Side-chain changes in a minibinder against a bacterial FMN reductase-like protein

The starting design is a 67-residue minibinder, modelled with two helices and their connecting loop lying against a bacterial NADPH-dependent FMN reductase-like domain-containing protein. All structures and outcomes here are computed, and none is measured in a lab.

Target sequence: MTTDLLVISASNGENLKLANRFAETGSAQGLTSTVLDLTAVDLPLYTPRQQANQGFPSNLSSLSQQLDAAPRWVLCVPEYNGSIPPVLTSAIAWLSVQGNDFRRLFNGRPIAMATYSGGGGHTVLTALRLQLAHLGAHVVGRQLVSNSGKPAQDSSIEDLILRLQNIPYHPLG

Starting design: SNSVDGFTFEDAFALVRAFARLAKDDPGFDEDIFVELQVQFLKDLFGDDVDLTEDEMAEYFRAVVRS

Folding the sequences together gives this model.
């Protein structure tokens, strides 16, 4: 089974609900869509000490395979202290140390960003966009910002997925 | 105004410069894709408050990439 659209949530509350809405919309558009709750992957916090003492987590290769197999991602992230949640930054660190090419999973990959945030939300998305640029991803220009007073609109979710699909991506066979 | 969360149009241009500097050495960098996505980013943030056309923005971003 292939996954056309992988929707990744970096928290298990409102952003997971938002991720489910993205996957449902992707499926309605004819895409095989899967949700990944990053908080359920249960990776230890990345540190060089953790890697040296315990090696790679046993579930890291399956996470990498799931990410690699899906050409296009949506990242649904909360804003923690104006920035990226620890579960996402730690996961990226683990993914980046798996060989000689830290960009391998991100390079040229179309990625869309969304947030449900009690704050403004733009700060976390700006920080994430900077990190994804460093990793070589092609980030959709439009981004979705939502909160309790500005709920995500279905038409905005649909539009973001269409924009994501319009970015060319040619992964190595 | 030309501001989102205290974030001006000039701030957005500075960010695009940073994005270009970070991405330009990537083996998969595609200038045309990059420029199109940055124009989209600006239009999403500022909508009709953008004083520049899409072509003018693209011209500026190509100059940023090539600098």
């Amino acid at each position: 089974m292939t996954t056309d659209l992988l929707v990744i949530s970096a928290s298990n509350g409102e952003n997971l609900k938002l991720a489910n809405r993205f996957a449902e919309t992707g499926s309605a558009q004819g895409l095989t869509s899967t949700v990944l709750d990053l908080t359920a992957v249960d990776l230890p916090l990345y540190t060089p000490r953790q890697q040296a003492n315990q090696g790679f987590p046993s579930n890291l290769s399956s996470l990498s395979q799931q990410l690699d197999a899906a050409p296009r991602w949506v990242l649904c992230v909360p804003e923690y202290n104006g920035s990226i949640p620890p579960v996402l930054t730690s996961a990226i660190a683990w993914l980046s140390v798996q060989g000689n090419d830290f960009r391998r999973l991100f390079n040229g990959r179309p990625i869309a960003m969304a947030t449900y945030s009690g704050g403004g939300g733009h700060t976390v998305l700006t920080a994430l966009r900077l990190q994804l640029a460093h990793l070589g991803a092609h980030v959709v220009g439009r981004q979705l910002v939502s909160n309790s007073g500005k709920p995500a609109q279905d038409s905005s979710i649909e539009d973001l997925i269409l924009r994501l699909q319009n970015i060319p991506y040619h992964p190595l066979g | 105004s030309n501001s989102v969360d205290g974030f001006t149009f000039e701030d957005a241009f500075a960010l695009v410069r940073a994005f270009a500097r970070l991405a330009k050495d990537d083996p998969g960098f595609d200038e045309d894709i990059f420029v199109e996505l940055q124009v989209q980013f600006l239009k999403d943030l500022f909508g009709d408050d953008v004083d520049l056309t899409e072509d003018e923005m693209a011209e500026y971003f190509r100059a940023v990439v090539r600098s």

On the binder's first helix, Leu15, Phe19 and Leu22 cover a target helix from Thr126 to His134. On its second, Ile33, Leu37, Gln40, Phe41 and Asp44 follow a target loop from His138 to Gln143. Each candidate is built from the working design, the best so far, and compared with it.

For the Leu22Phe candidate, the predicted strength of binding shrinks. Leucine on the first helix rests against target Leu130, Ala133 and His134, whereas phenylalanine loses Ala133. The rigid ring probably fits this patch less closely, and Leu22 stays.

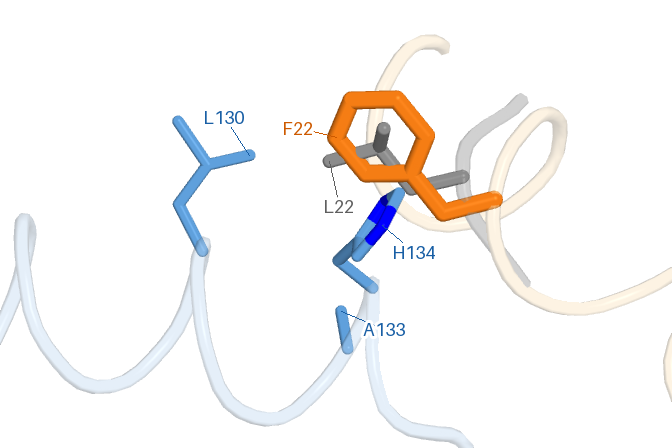
Leu22Phe beside target Leu130, Ala133 and His134, with the old side chain in gray, the new one in orange and target residues in blue. Throughout, dashed lines are the polar contacts of just the one model drawn; some don't hold up in repeat predictions, and the text doesn't count them.

Asp30Glu is predicted to reduce affinity for the target. In the binder's connecting loop, aspartate grazes target His138, while glutamate grazes target His170 instead. The charge is the same, and such faint contacts do not explain the loss. Asp30 stays.

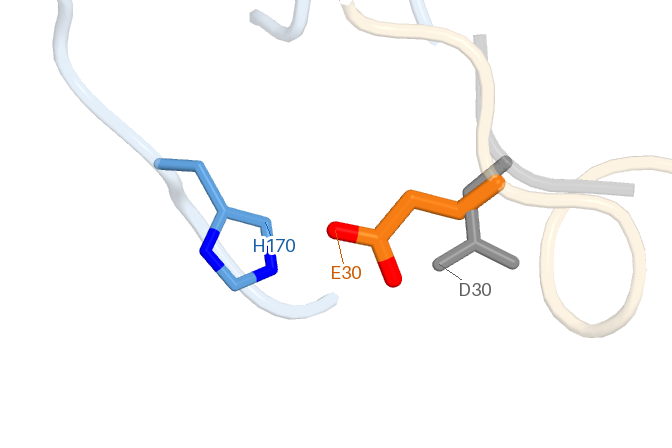
Asp30Glu with target His170.

Bearing Asp44Glu and Leu45Ile, the binder is expected to bind less strongly. On the second helix, Asp44 lies against target Arg142 and hydrogen bonds to the backbone of target Gln143, while Leu45 just reaches target His122. The candidate cannot be placed reliably, so its contacts are unknown. Neither change can be blamed alone, and both are dropped.

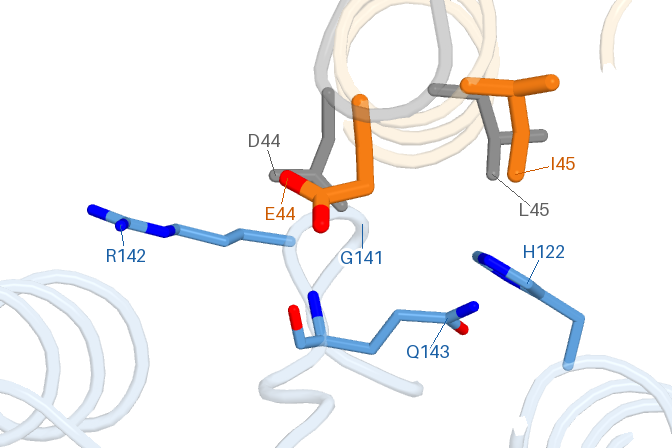
Asp44Glu and Leu45Ile with target His122, Gly141, Arg142 and Gln143.

Together, Phe19Asp and Gln40Met hurt predicted binding badly. Phe19 covers target Arg129, Leu130 and Ala133, and Gln40 hydrogen bonds to the target backbone at Gly141 and Arg142. No dependable complex emerges for the pair, which is discarded. Burying a charge and removing a hydrogen-bonding amide are both plausible causes.

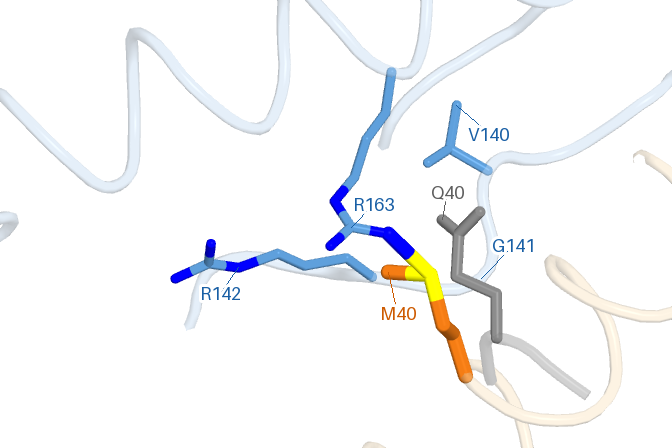
Gln40Met with target Val140, Gly141, Arg142 and Arg163.

For the Asp26Gly candidate, the modelled strength of binding grows. Aspartate in the connecting loop leans on target Arg103, while glycine only brushes target Arg103 and Asn107. Nearby, however, binder Ala23 now meets target Ala133, and binder Pro27 meets target Asn107. Glycine allows backbone angles that other residues resist, which may let its neighbours settle closer. Gly26 enters the working design.

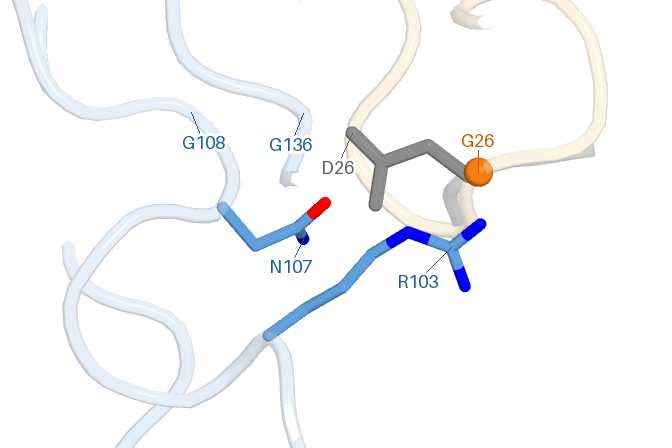
Asp26Gly with target Arg103, Asn107, Gly108 and Gly136.

Leu37Ile is predicted to reduce affinity sharply. Both side chains reach target His138 and Ile167 from the second helix, and isoleucine adds target Val139. Elsewhere, binder Gln40 loses its hydrogen bond to the backbone of target Arg142 and trades packing against target Arg163 for a hydrogen bond, while binder Ala23 leaves target Ala133. Branching next to the backbone may shift how the helix sits. Leu37 stays.

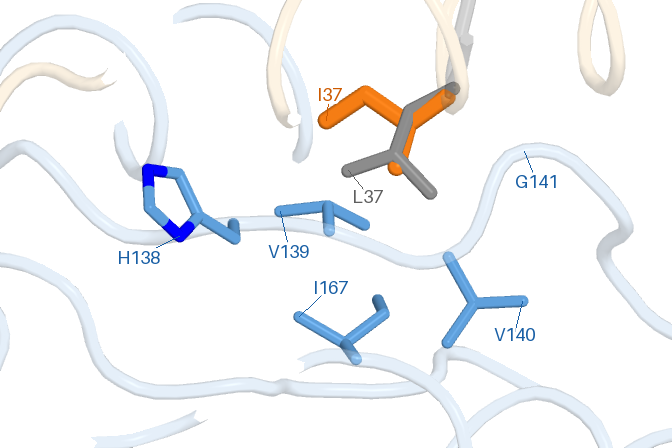
Leu37Ile with target His138, Val139, Val140, Gly141 and Ile167.

With Gln40Glu and Leu45Gln, the binder is expected to bind about as strongly as before. Glutamate gives up the hydrogen bonds to the target backbone at Gly141 and Arg142 but forms a salt bridge with target Arg163, which may compensate. Binder position 45 remains peripheral, skimming target His122 and now Gln143. Neither change is carried forward.

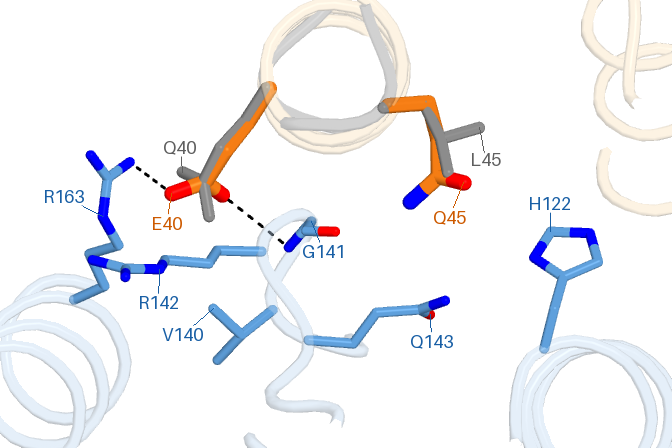
Gln40Glu and Leu45Gln with target His122, Gly141, Arg142, Gln143 and Arg163.

The Phe9Val change helps predicted binding. Neither side chain makes lasting contact with the target from this first-helix position, so the contacts leave the gain unexplained. An effect on the binder's own fold is possible. Val9 joins Gly26 in the working design.

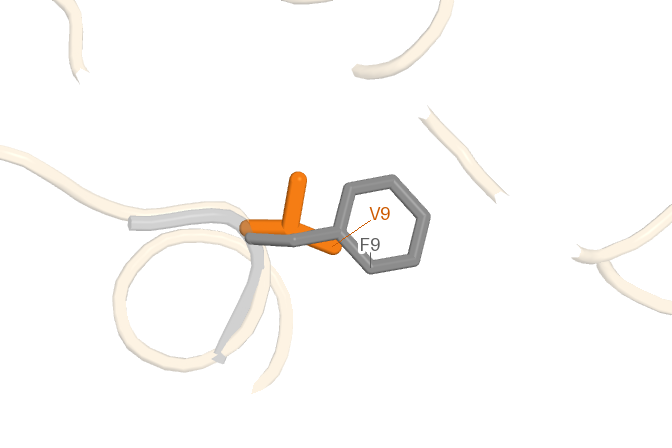
Phe9Val, with no target residue near enough to be drawn.

For the Gly28Tyr candidate, the computed strength of binding holds about steady. Tyrosine in the connecting loop lies against target Asn107, Gly108 and Leu172, and the position's backbone hydrogen bond moves from target Asn107 to His138. Binder Leu37 also picks up target Val139. The added packing may be offset by the loss of glycine's backbone freedom, and Gly28 stays.

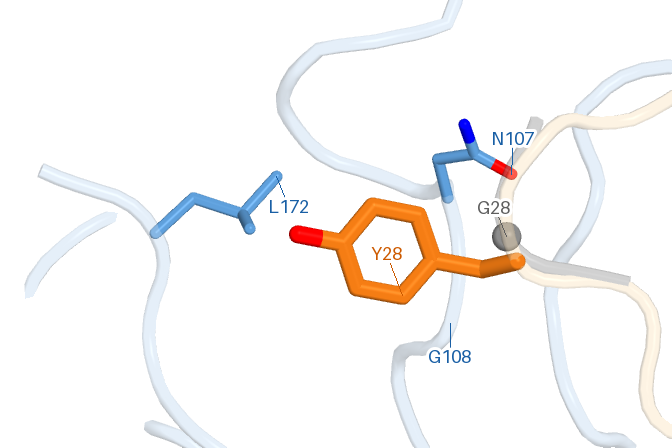
Gly28Tyr with target Asn107, Gly108 and Leu172.

Leu22Phe, now made alongside Val9 and Gly26, is predicted to reduce affinity. As before, the ring keeps target Leu130 and His134 but loses Ala133. The repeat suggests a local misfit that those other changes do not relieve, and leucine is retained.

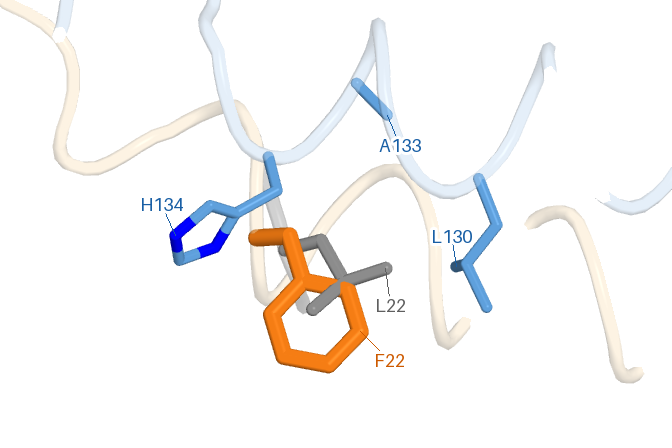
Leu22Phe with target Leu130, Ala133 and His134.

Bearing Phe41Asp, the binder is expected to bind far less strongly. From the second helix, Phe41 spans Arg129 on the target helix and Gly141 on the target loop. The aspartate version has no trustworthy placement. Although it might seem a partner for arginine, a short carboxylate probably cannot replace the ring's broad surface and is costly to strip of water. Phe41 stays.

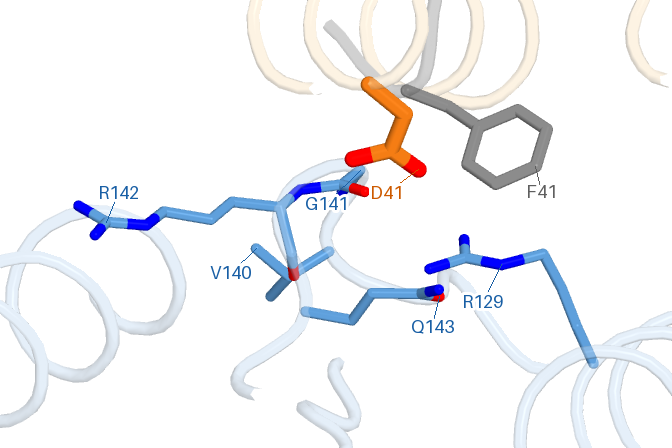
Phe41Asp laid onto the earlier design's pose, with target Arg129, Val140, Gly141 and Arg142.

Together, Gly26Arg and Gln40His hurt predicted binding. Arginine hydrogen bonds to target Asn107, His138 and the backbone of Gly136, and the binder's backbone bond to target Asn107 passes from Gly28 to Pro27. Histidine, meanwhile, loses glutamine's bonds to the target backbone and scarcely reaches target Gly141. That loss may outweigh the new loop contacts, though the two changes are not tested apart. Both are dropped.

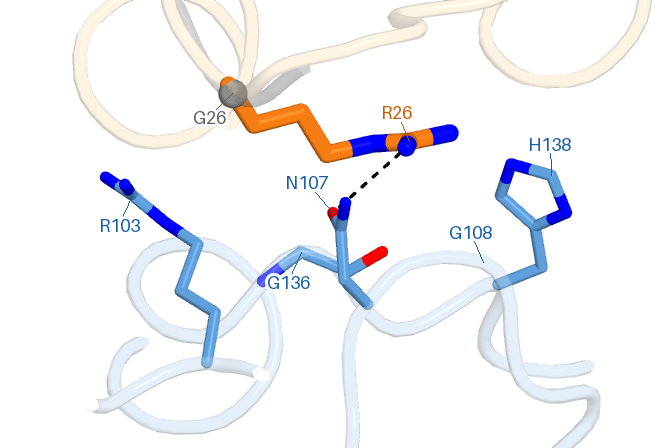
Gly26Arg with target Arg103, Asn107, Gly136 and His138.

For the Leu37Tyr candidate, the predicted strength of binding falls steeply. In the working design, leucine nestles among target His138, Val140 and Ile167, but with tyrosine the binder's position is uncertain. Taken with the isoleucine result, this suggests a site selective for shape, with little room for a large ring and its hydroxyl. Leu37 is retained.

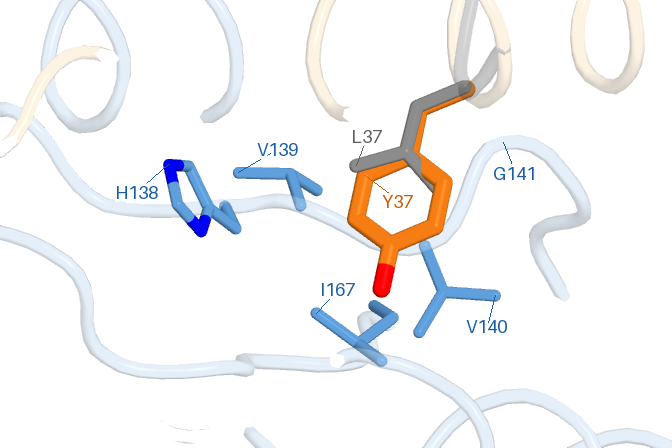
Leu37Tyr laid onto the earlier design's pose, with target His138, Val139, Val140 and Ile167.

Phe19Ile with Leu22Val is predicted to roughly preserve affinity. Isoleucine still meets target Arg129, Leu130 and Ala133, and valine still meets target Leu130, Ala133 and His134. This face of the target helix appears to accept smaller hydrophobic side chains. With no clear gain, the working design stands.

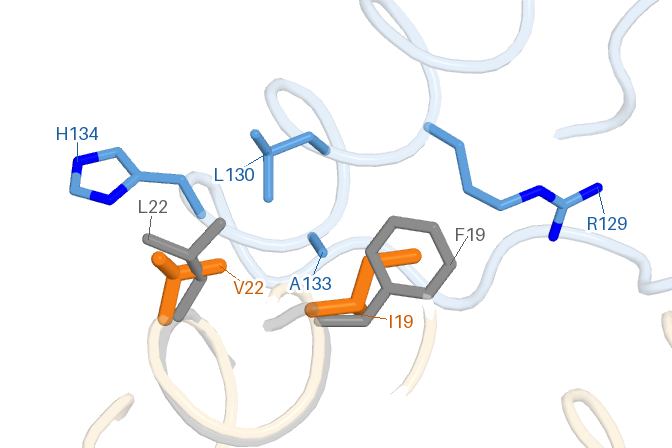
Phe19Ile and Leu22Val with target Arg129, Leu130, Ala133 and His134.

Carrying Phe19Met and Ala23Met, the binder is expected to bind more strongly. On the first helix, Met19 keeps target Arg129 and Ala133 but not Leu130, while Met23 extends beyond target Ala133 to Gly136. Binder Leu15 moves from target Thr126 to Leu130, and binder Leu22 releases target Ala133. In the loop, the backbones of binder Gly28 and Asp30 now hydrogen bond to target His138, with Gly28 leaving target Asn107. The flexible methionines may let helix and loop seat better, though neither can be credited alone. Both enter the working design.

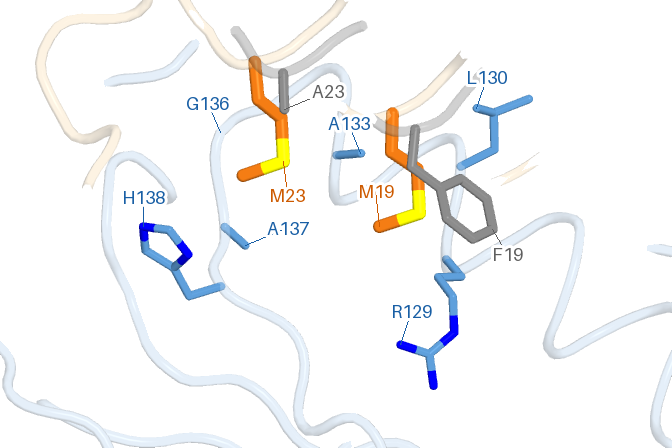
Phe19Met and Ala23Met with target Arg129, Leu130, Ala133, Gly136 and His138.

The Leu22Arg change is about neutral for predicted binding. Arginine keeps leucine's contacts with target Leu130 and His134, and its backbone hydrogen bonds to target Arg103. Binder Gln40 also gains a hydrogen bond to target Arg163. Arginine's hydrocarbon stem probably stands in for leucine while its charge remains in water. Leu22 stays.

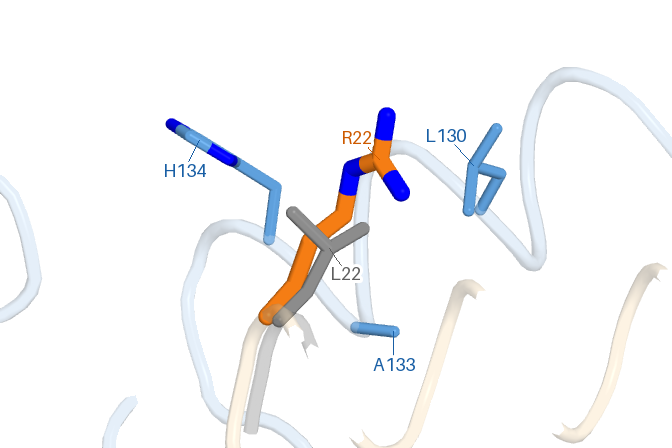
Leu22Arg with target Leu130, Ala133 and His134.

For the Phe7Leu candidate, the modelled strength of binding is little changed. Phenylalanine in the binder's N-terminal loop rests on target Thr126, which leucine hardly reaches. Binder Asp5 gains contact with target Gly120 and hydrogen bonds to the target backbone at Gly121 and His122, while binder Asp44 loses a salt bridge with target Arg142. These shifts may cancel, and Phe7 stays.

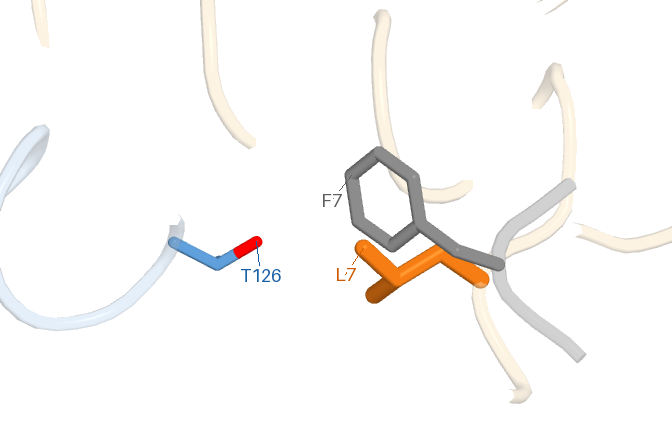
Phe7Leu with target Thr126.

Met19Arg with Phe34Ala is predicted to reduce affinity greatly. Met19 sits against target Arg129 and Ala133, whereas Phe34 on the second helix only skims target His138. The candidate yields no reliable complex. The new arginine may be repelled by target Arg129, and removing the ring may loosen the binder's own core, but the effects cannot be separated. Neither change is kept.

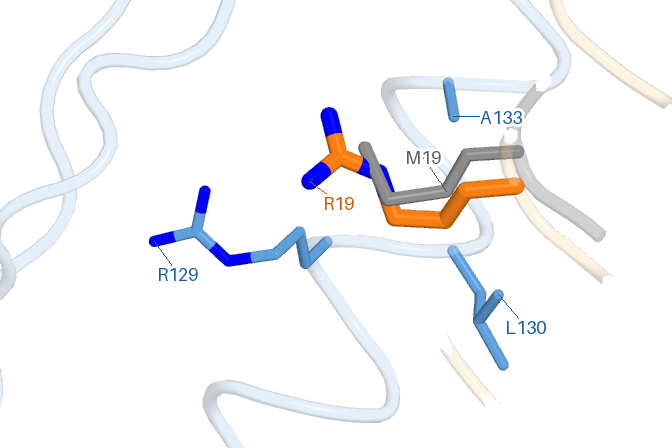
Met19Arg with target Arg129, Leu130 and Ala133.

The best design overall carries Phe9Val, Phe19Met, Ala23Met and Asp26Gly. It is predicted to bind far better than the starting design, and its interface is modelled with confidence.

Final design: SNSVDGFTVEDAFALVRAMARLMKDGPGFDEDIFVELQVQFLKDLFGDDVDLTEDEMAEYFRAVVRS

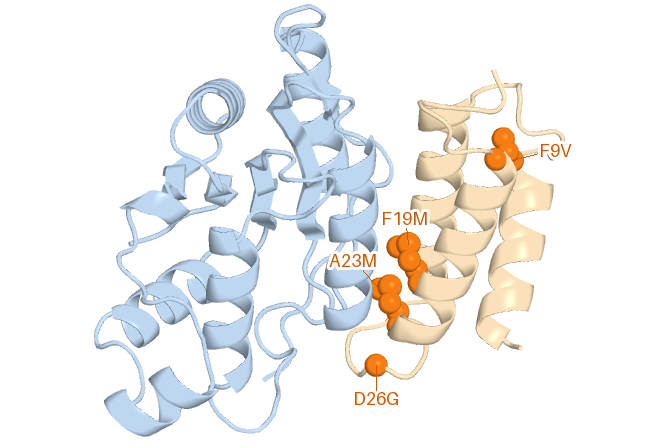
The whole final complex, with the target in pale blue, the binder in pale orange and side chains that differ from the start as orange spheres.

The predictions favor a binder whose second helix closely matches the target loop. That means leucine at position 37 against target His138, Val140 and Ile167, and phenylalanine at 41 across target Arg129 and Gly141. Polar contacts accompany them: binder Gln40 bonds to the target backbone, and binder Asp44 pairs with target Arg142. Glutamate at 40, paired with target Arg163, appears tolerable alongside Leu45Gln.

On the binder's first helix, the predictions favor hydrophobic side chains at 15, 19, 22 and 23, with methionines at 19 and 23 together doing best. Position 22 accepts leucine, arginine or, alongside Ile19, valine. Glycine at 26 is favored in a loop whose backbone bonds to target His138, as is valine at 9, away from the interface. The changes to avoid are isoleucine or tyrosine at 37, aspartate at 41, phenylalanine at 22, glutamate at 30 and probably a charge at 19, although that is seen only in paired changes.